Modelled side-chain replacements in a nanobody against DnaK

Target, the molecular chaperone DnaK: MADSDRVRELLHAEDAATRRLIATLSSDIKDLSAAREGDNSDDEHDPEGSTLAFERSQADTLLRQSEERLIAIAEAEQRLERGTFGICTLCGNPIPEVRLEIRPYAPTCVACAS

Starting nanobody (both chains are numbered sequentially): QVQLQESGGGLVQAGGSLRLSCAASGYTDSINAFGWYRQAPGKEREFVAAIDWNGRTKYADSVKGRFTISRDNAKNTVYLQMNSLKPEDTAVYYCAAVTVLRPSEQYWGQGTQVTVSS

Folding the sequences together gives this model.
Amino acid sequence: MADSDRVRELLHAEDAATRRLIATLSSDIKDLSAAREGDNSDDEHDPEGSTLAFERSQADTLLRQSEERLIAIAEAEQRLERGTFGICTLCGNPIPEVRLEIRPYAPTCVACAS
Amino acid sequence: QVQLQESGGGLVQAGGSLRLSCAASGYTDSINAFGWYRQAPGKEREFVAAIDWNGRTKYADSVKGRFTISRDNAKNTVYLQMNSLKPEDTAVYYCAAVTVLRPSEQYWGQGTQVTVSS
Repeated sequence: MADSDRVRELLHAEDAATRRLIATLSSDIKDLSAAREGDNSDDEHDPEGSTLAFERSQADTLLRQSEERLIAIAEAEQRLERGTFGICTLCGNPIPEVRLEIRPYAPTCVACAS
Repeated sequence: QVQLQESGGGLVQAGGSLRLSCAASGYTDSINAFGWYRQAPGKEREFVAAIDWNGRTKYADSVKGRFTISRDNAKNTVYLQMNSLKPEDTAVYYCAAVTVLRPSEQYWGQGTQVTVSS
């Protein structure tokens, strides 16, 4: 794996990008909730109300996943400080470089991530 | 055991384009991720680009906007489209892969030379 400075840069960039995404998703959920109030969308036969419910569900899922990513990033920073970065927390084997370039916050190898 | 074979390297003028390919064979499970790395003479190997099975990509800053990584899962092949090539891109380019069932191992190709003349 790259040196500690590169890993810190990767984690910092992921943190910044994730925080931007959270801000966007929070705004989208707020807008979808406002549209729902104006639409009076309790009617199950309203296809536009059903579409808005689906879009909100997707945004909620992405928001939750993004919040979990921030926690994973913070935990990865702790592993870097402790000298255990790049080691799977479940099986103890090295995590391959390619996986960490894509997901520097990953605590586990692919097999253990299930 | 996965075997990786790069192709598509060669000599090209600055500003030109090349497309690298890397075919994976000999595996018994899915390829989770592919990567491209490069090593110029006298330098450490450096990351170029990566792509996972969901299509998420990452690029080194030095190649963003010029290089595009893609994969064809049916052929177990990864590609690197290299546009607007510069002499600084001259290096041996290595394909790397990680499989789902052997997730602690990273497999490497033999490398293919890319030379960009000014």

All structures and binding outcomes here are computational predictions, and none was measured.

1. R102S scored above the starting design and became the reference. With Arg102 in its CDR3, the nanobody had no reliable placement on the target. Ser102 made no consistent target contact, so the gain may have come from removing an awkward, long, charged side chain.

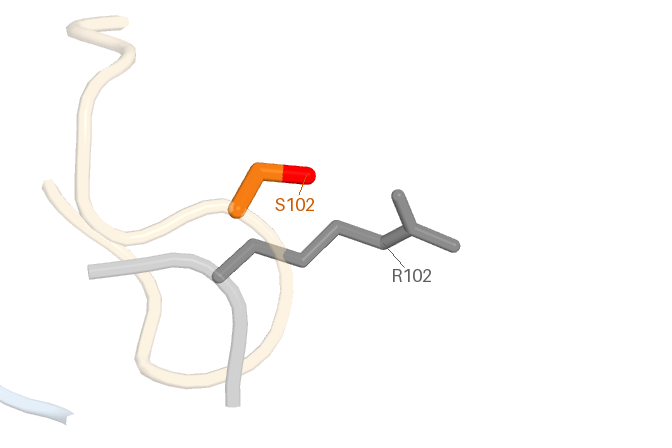
R102S, with the old side chain gray and the new one orange; target residues, blue in the close-ups, are too distant to appear here. Only one of the repeated predictions is pictured each time, with dashes for its possible hydrogen bonds; only those that persist from model to model count as bonds in the text.

2. K58L scored far below the reference and was dropped. In CDR2, Lys58 had formed a salt bridge with target Glu14, packed against target Ile102 and hydrogen-bonded to its backbone. The leucine mutant could not be placed with confidence. A bulky hydrocarbon may suit this partly polar spot poorly.

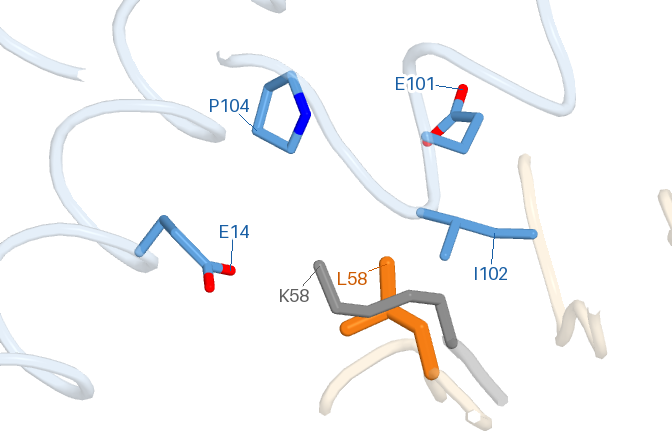
K58L with target Glu14, Glu101, Ile102 and Pro104.

3. With A50W, the modelled interaction became much weaker, and alanine stayed. Ala50 in CDR2 had rested against target Ile102, whereas the mutant had no dependable binding position. A spot that a methyl group already reaches probably has no room for an indole ring.

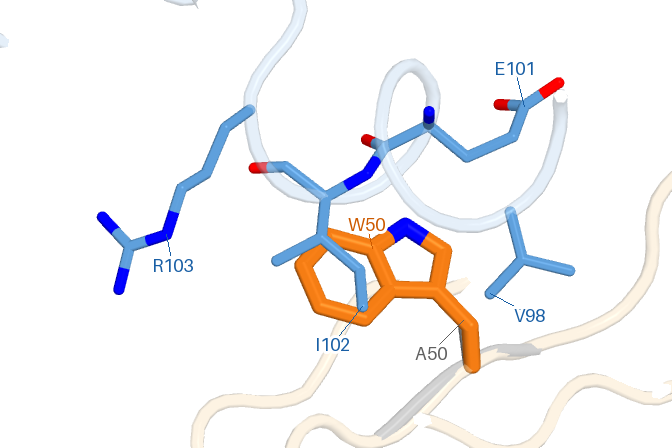
A50W laid onto the earlier design's pose, with target Val98, Glu101, Ile102 and Arg103.

4. D52Y scored far below the reference and was discarded. Asp52 in CDR2 had packed against target Ile102 and formed a salt bridge with target Arg103. Tyrosine removed the negative charge and added a large ring, and either change could explain why the model found no convincing complex.

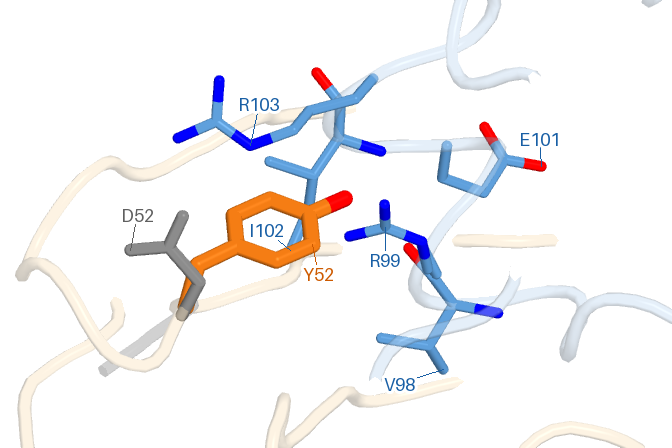
D52Y laid onto the earlier design's pose, with target Arg99, Ile102 and Arg103 among its neighbours.

5. I51L left the modelled interaction about the same, so Ile51 was kept. Both isomers only grazed target Ile102. Moving the branch point of a CDR2 side chain so little involved in the interface apparently mattered little.

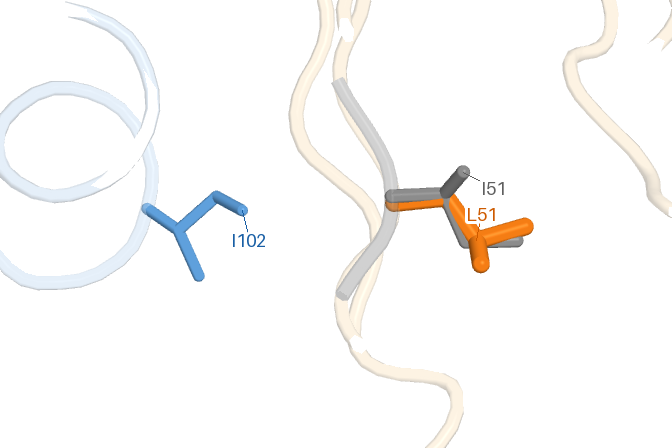
I51L beside target Ile102.

6. K58T scored about level with the reference, which kept its lysine. Thr58 lost the salt bridge to target Glu14 and the hydrogen bond to the target Ile102 backbone, but packed against target Glu101 and Ile102. Binder Asp61 also came near the like charge of target Glu9. The salt bridge thus appeared dispensable, and a small polar residue served where leucine had not.

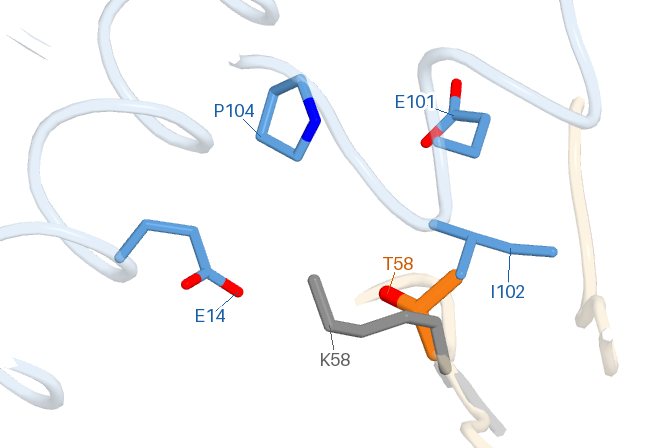
K58T with target Glu14, Glu101, Ile102 and Pro104.

7. A33P made the modelled interaction much stronger, and this mutant became the reference. Ala33 in CDR1 had only brushed target Val98 and Ile102, while Pro33 packed against both and against target Arg99. Binder Val100 also gained contact with target Ala111. The proline ring probably filled space against this largely hydrophobic patch, and may have stiffened the loop. The gain came even though Lys58 lost its bonds to target Glu14 and the Ile102 backbone, and binder Ser104 left target Asn93.

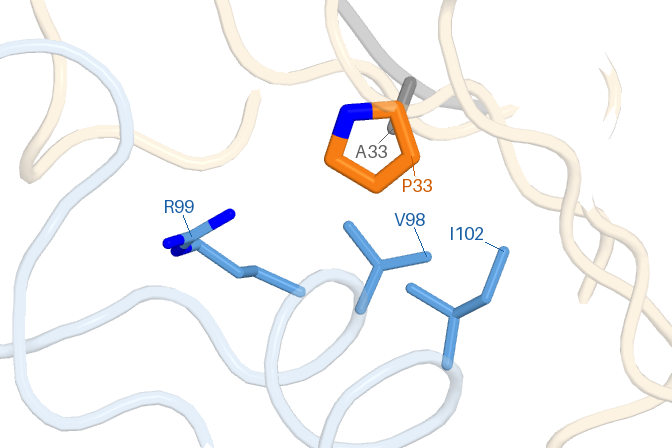
A33P with target Val98, Arg99 and Ile102.

8. K58F fell far below the new reference and was set aside. Lys58 had by then been hydrogen-bonding to the backbone of target Glu101 and packing against target Ile102. With phenylalanine, no reliable arrangement emerged. Together with the leucine and threonine results, this suggested that the position accepted polar side chains more readily than large hydrophobic ones.

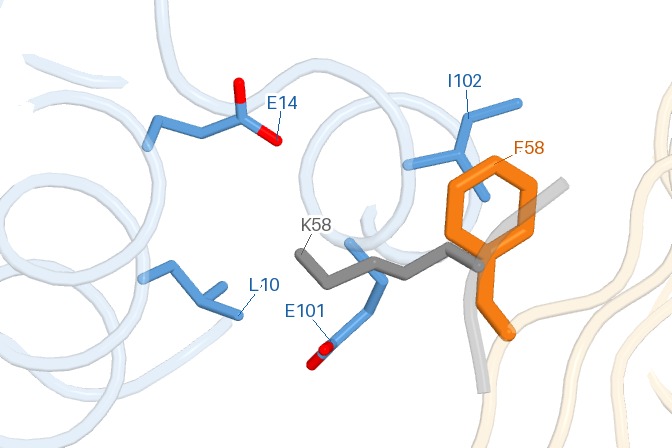
K58F with target Leu10, Glu14, Glu101 and Ile102.

9. S104D greatly weakened the modelled interaction, and serine remained. Ser104 in CDR3 had lain against target Pro94, but the aspartate mutant had no trustworthy placement. That single lost contact did not explain so large a drop.

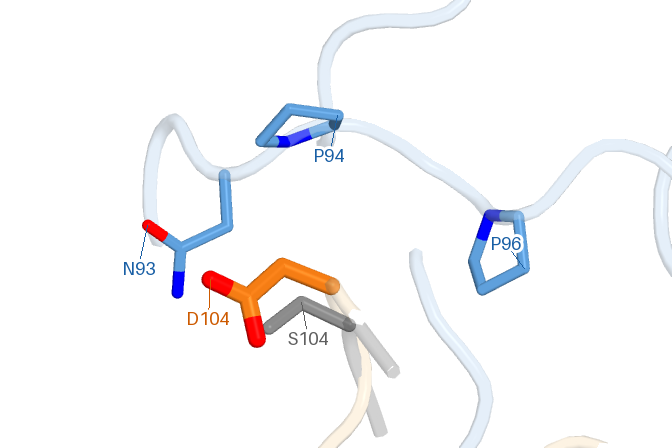
S104D with target Asn93, Pro94 and Pro96.

10. S104I also scored far below the reference and was dropped. The serine's contact with target Pro94 gave way to an uncertain complex. Isoleucine might have added hydrophobic packing, but its branched bulk may have been hard to fit beside this target loop.

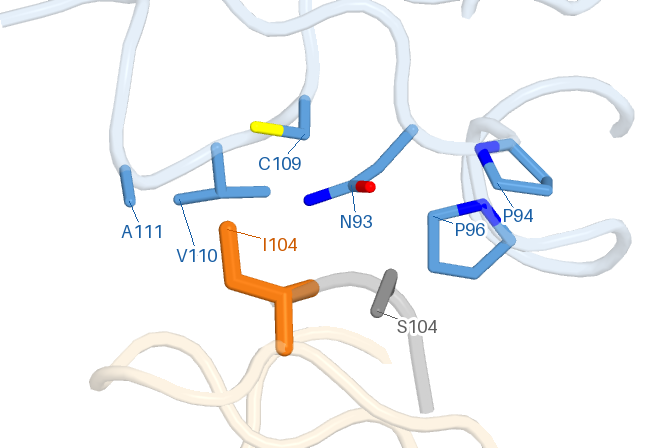
S104I with nearby target residues, including Asn93, Pro94 and Pro96.

11. For A50L, the modelled interaction was weaker, so Ala50 was retained. Leucine reached target Val98 and Glu101 as well as the Ile102 that alanine had touched. Binder Ala96 gained contact with target Val98, and binder Val98 with target Val98 and Val110. However, binder Asn32, Tyr37 and Asp52 lost their packing against target Val110, Glu97 and Ile102, respectively. The larger side chain seemed to gain contacts by displacing its neighbours, consistent with the tight space suggested by tryptophan.

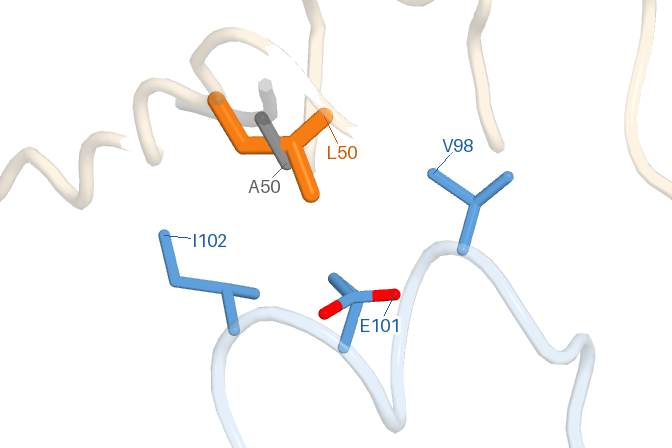
A50L with target Val98, Glu101 and Ile102.

12. S104A scored much like the reference and was not adopted. Ala104 packed against target Asn93 where serine had met Pro94, and binder Lys58 regained its salt bridge with target Glu14. The serine hydroxyl therefore seemed unnecessary.

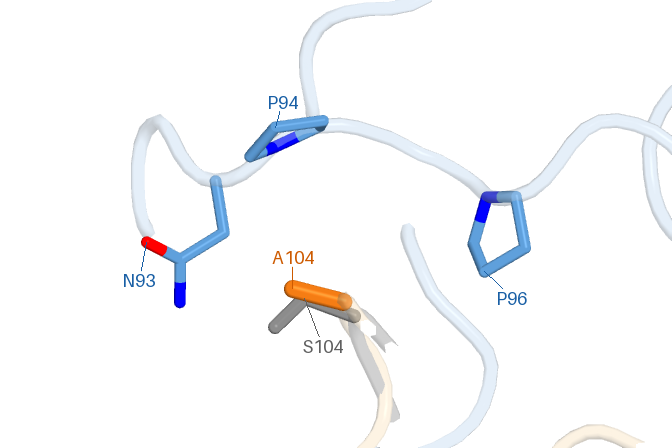
S104A with target Asn93, Pro94 and Pro96.

13. P103I scored far below the reference, and proline stayed. Pro103 in CDR3 had packed against target Cys109 and Ala111, and the isoleucine mutant could not be docked convincingly. Both residues are nonpolar, so the proline's compact shape or its restraint on the backbone was probably what counted.

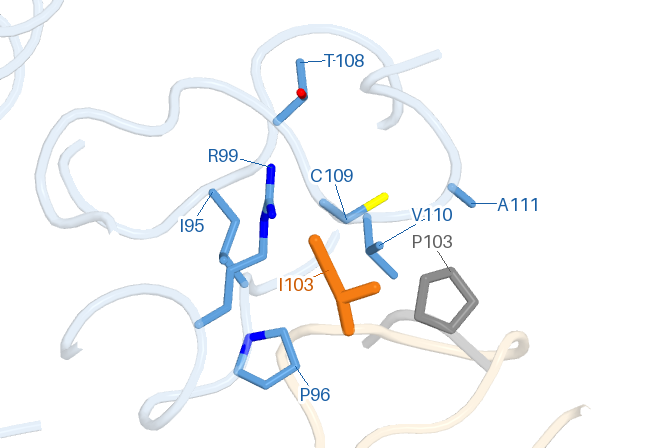
P103I laid onto the earlier design's pose, with target Cys109, Val110 and Ala111 among its neighbours.

14. D52E strengthened the modelled interaction and was carried forward in a new reference. Like aspartate, Glu52 packed against target Ile102 and formed a salt bridge with target Arg103, but it also packed against that arginine. The extra methylene probably improved the fit while preserving the charge pair, which tyrosine could not have formed.

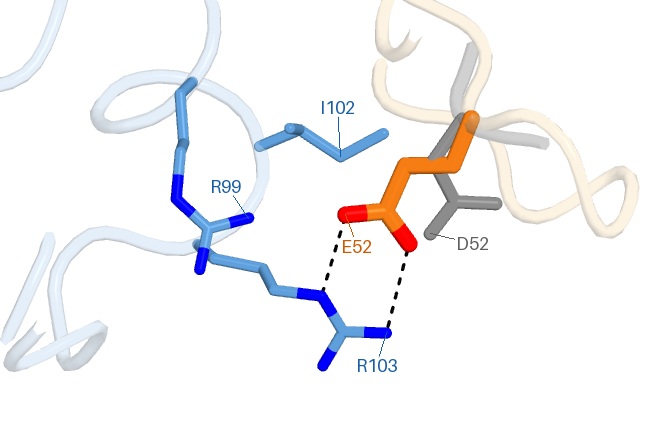
D52E with target Arg99, Ile102 and Arg103.

15. With T57V, the modelled interaction was essentially unchanged, and Thr57 stayed. Threonine and valine have similar shapes, and each made only glancing contact with target Ile102. Exchanging a hydroxyl for a methyl at this marginal CDR2 position brought no evident advantage.

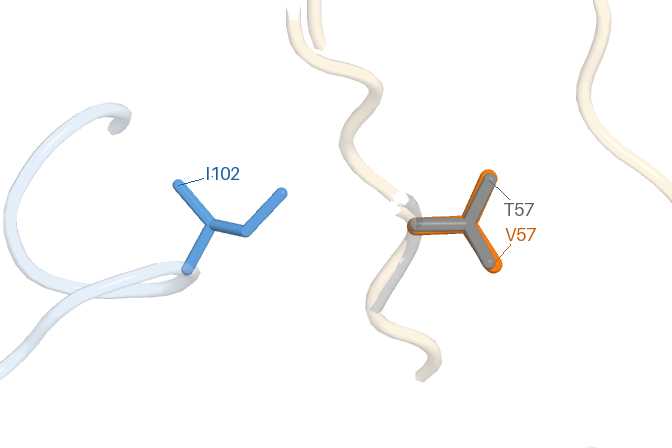
T57V beside target Ile102.

16. F34S scored far below the reference and was discarded. Phe34 in CDR1 had hardly touched target Val98, and the same held for serine. Elsewhere, binder Asn32 lost contact with target Val110 and binder Arg56 lost its hydrogen bond to the target Ile102 backbone, while binder Ser104 gained contact with target Asn93. Position 34 usually faces a nanobody's core, so the ring may have been supporting the binding loops from within.

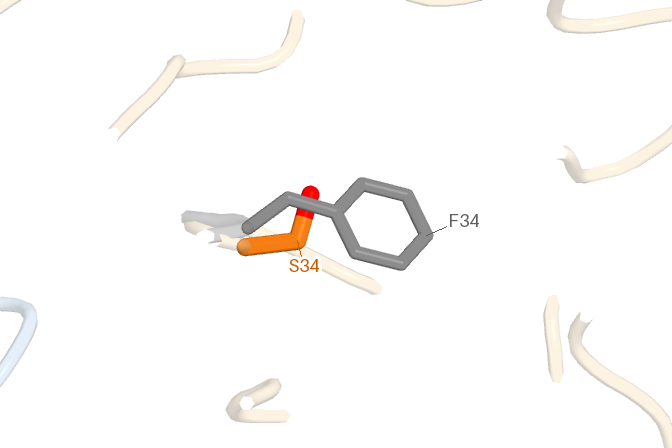
F34S, with no target residue near enough to be drawn.

17. V98H made the modelled interaction much weaker, so valine was kept. Binder Val98 in CDR3 had packed against target Pro96, a pairing of two small nonpolar residues. The histidine mutant had no well-defined binding position, perhaps because its ring was too large or too polar for that contact.

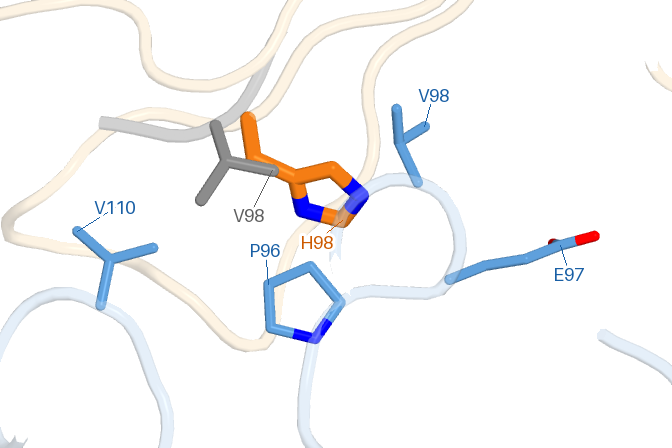
Binder V98H with target Pro96, Glu97, Val98 and Val110.

18. S104D, now made alongside Glu52, scored about the same as the reference and was not kept. Asp104 packed against target Asn93 in place of the serine's contact with Pro94. The same replacement had scored far lower alongside Asp52, and the contacts did not explain the difference. Its effect may depend on the rest of the sequence or reflect uncertainty in the prediction.

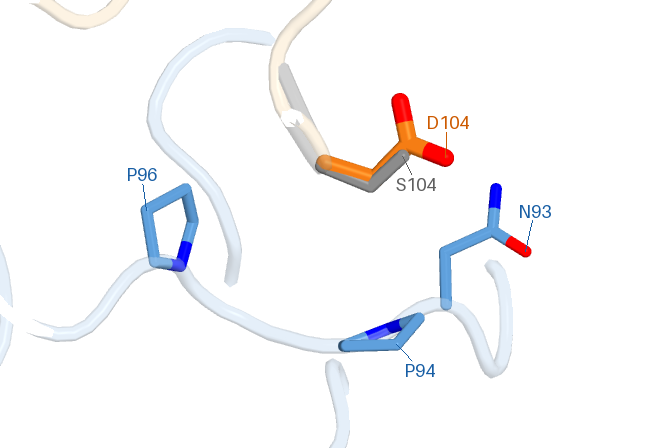
S104D in the Glu52 design, with target Asn93, Pro94 and Pro96.

19. F34K scored far below the reference and was dropped. Phe34 had only skimmed target Val98, yet with lysine the nanobody had no credible placement. As with serine, the likely cause was loss of hydrophobic support beneath the loops, here perhaps compounded by a buried charge.

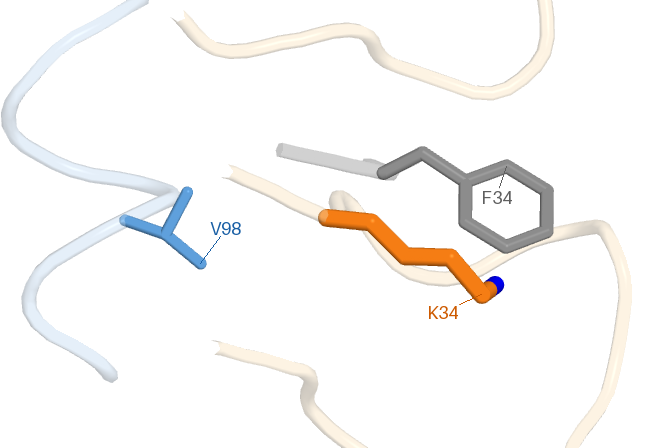
F34K beside target Val98.

The best design was mutant 14, carrying R102S+A33P+D52E. It scored far above the starting nanobody, and its interface was predicted with confidence.

Final sequence: QVQLQESGGGLVQAGGSLRLSCAASGYTDSINPFGWYRQAPGKEREFVAAIEWNGRTKYADSVKGRFTISRDNAKNTVYLQMNSLKPEDTAVYYCAAVTVLSPSEQYWGQGTQVTVSS

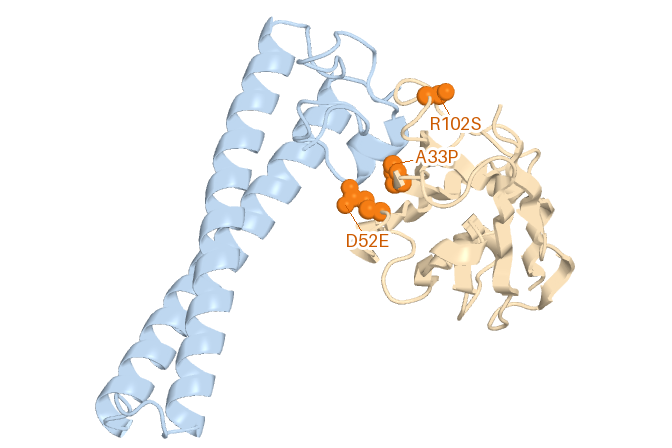
The final complex, with the target pale blue, the binder pale orange and the side chains that differ from the start as orange spheres.

The predictions favored a close fit to the target stretch from Pro94 to Arg103 and the nearby Cys109 to Ala111. On the nonpolar surfaces they favored compact binder residues: Pro33 against target Val98 and Arg99, Ala50 against target Ile102, Val98 against target Pro96, and Pro103 against target Cys109 and Ala111. Opposite target Arg103 they favored an acid at binder position 52, with glutamate ahead of aspartate. Position 58 accepted lysine or threonine, and the lysine's salt bridge to target Glu14 appeared optional. Away from direct packing, serine was preferred to arginine at binder position 102, and phenylalanine to serine or lysine at 34.

Other binder residues contributed to the modelled interface but were never varied. Asn32 and Val100 met target Val110, the framework residues Tyr37 and Phe47 lay against the target helix at Glu97, Val98 and Glu101, and Gln106 hydrogen-bonded to that helix's backbone. Arg56 bonded to target Glu14, Tyr105 and the Ile102 backbone, despite lying near the like charges of target Arg69 and Arg103.

The predictions disfavored larger side chains at binder position 50, tyrosine at 52, bulky hydrophobic residues at 58, histidine at 98 and isoleucine at 103 or 104. Serine or alanine was the safer choice at 104, where aspartate gave mixed results. Overall, they favored modest additions that preserved neighbouring packing, the charge pair with target Arg103 and the support beneath the binding loops.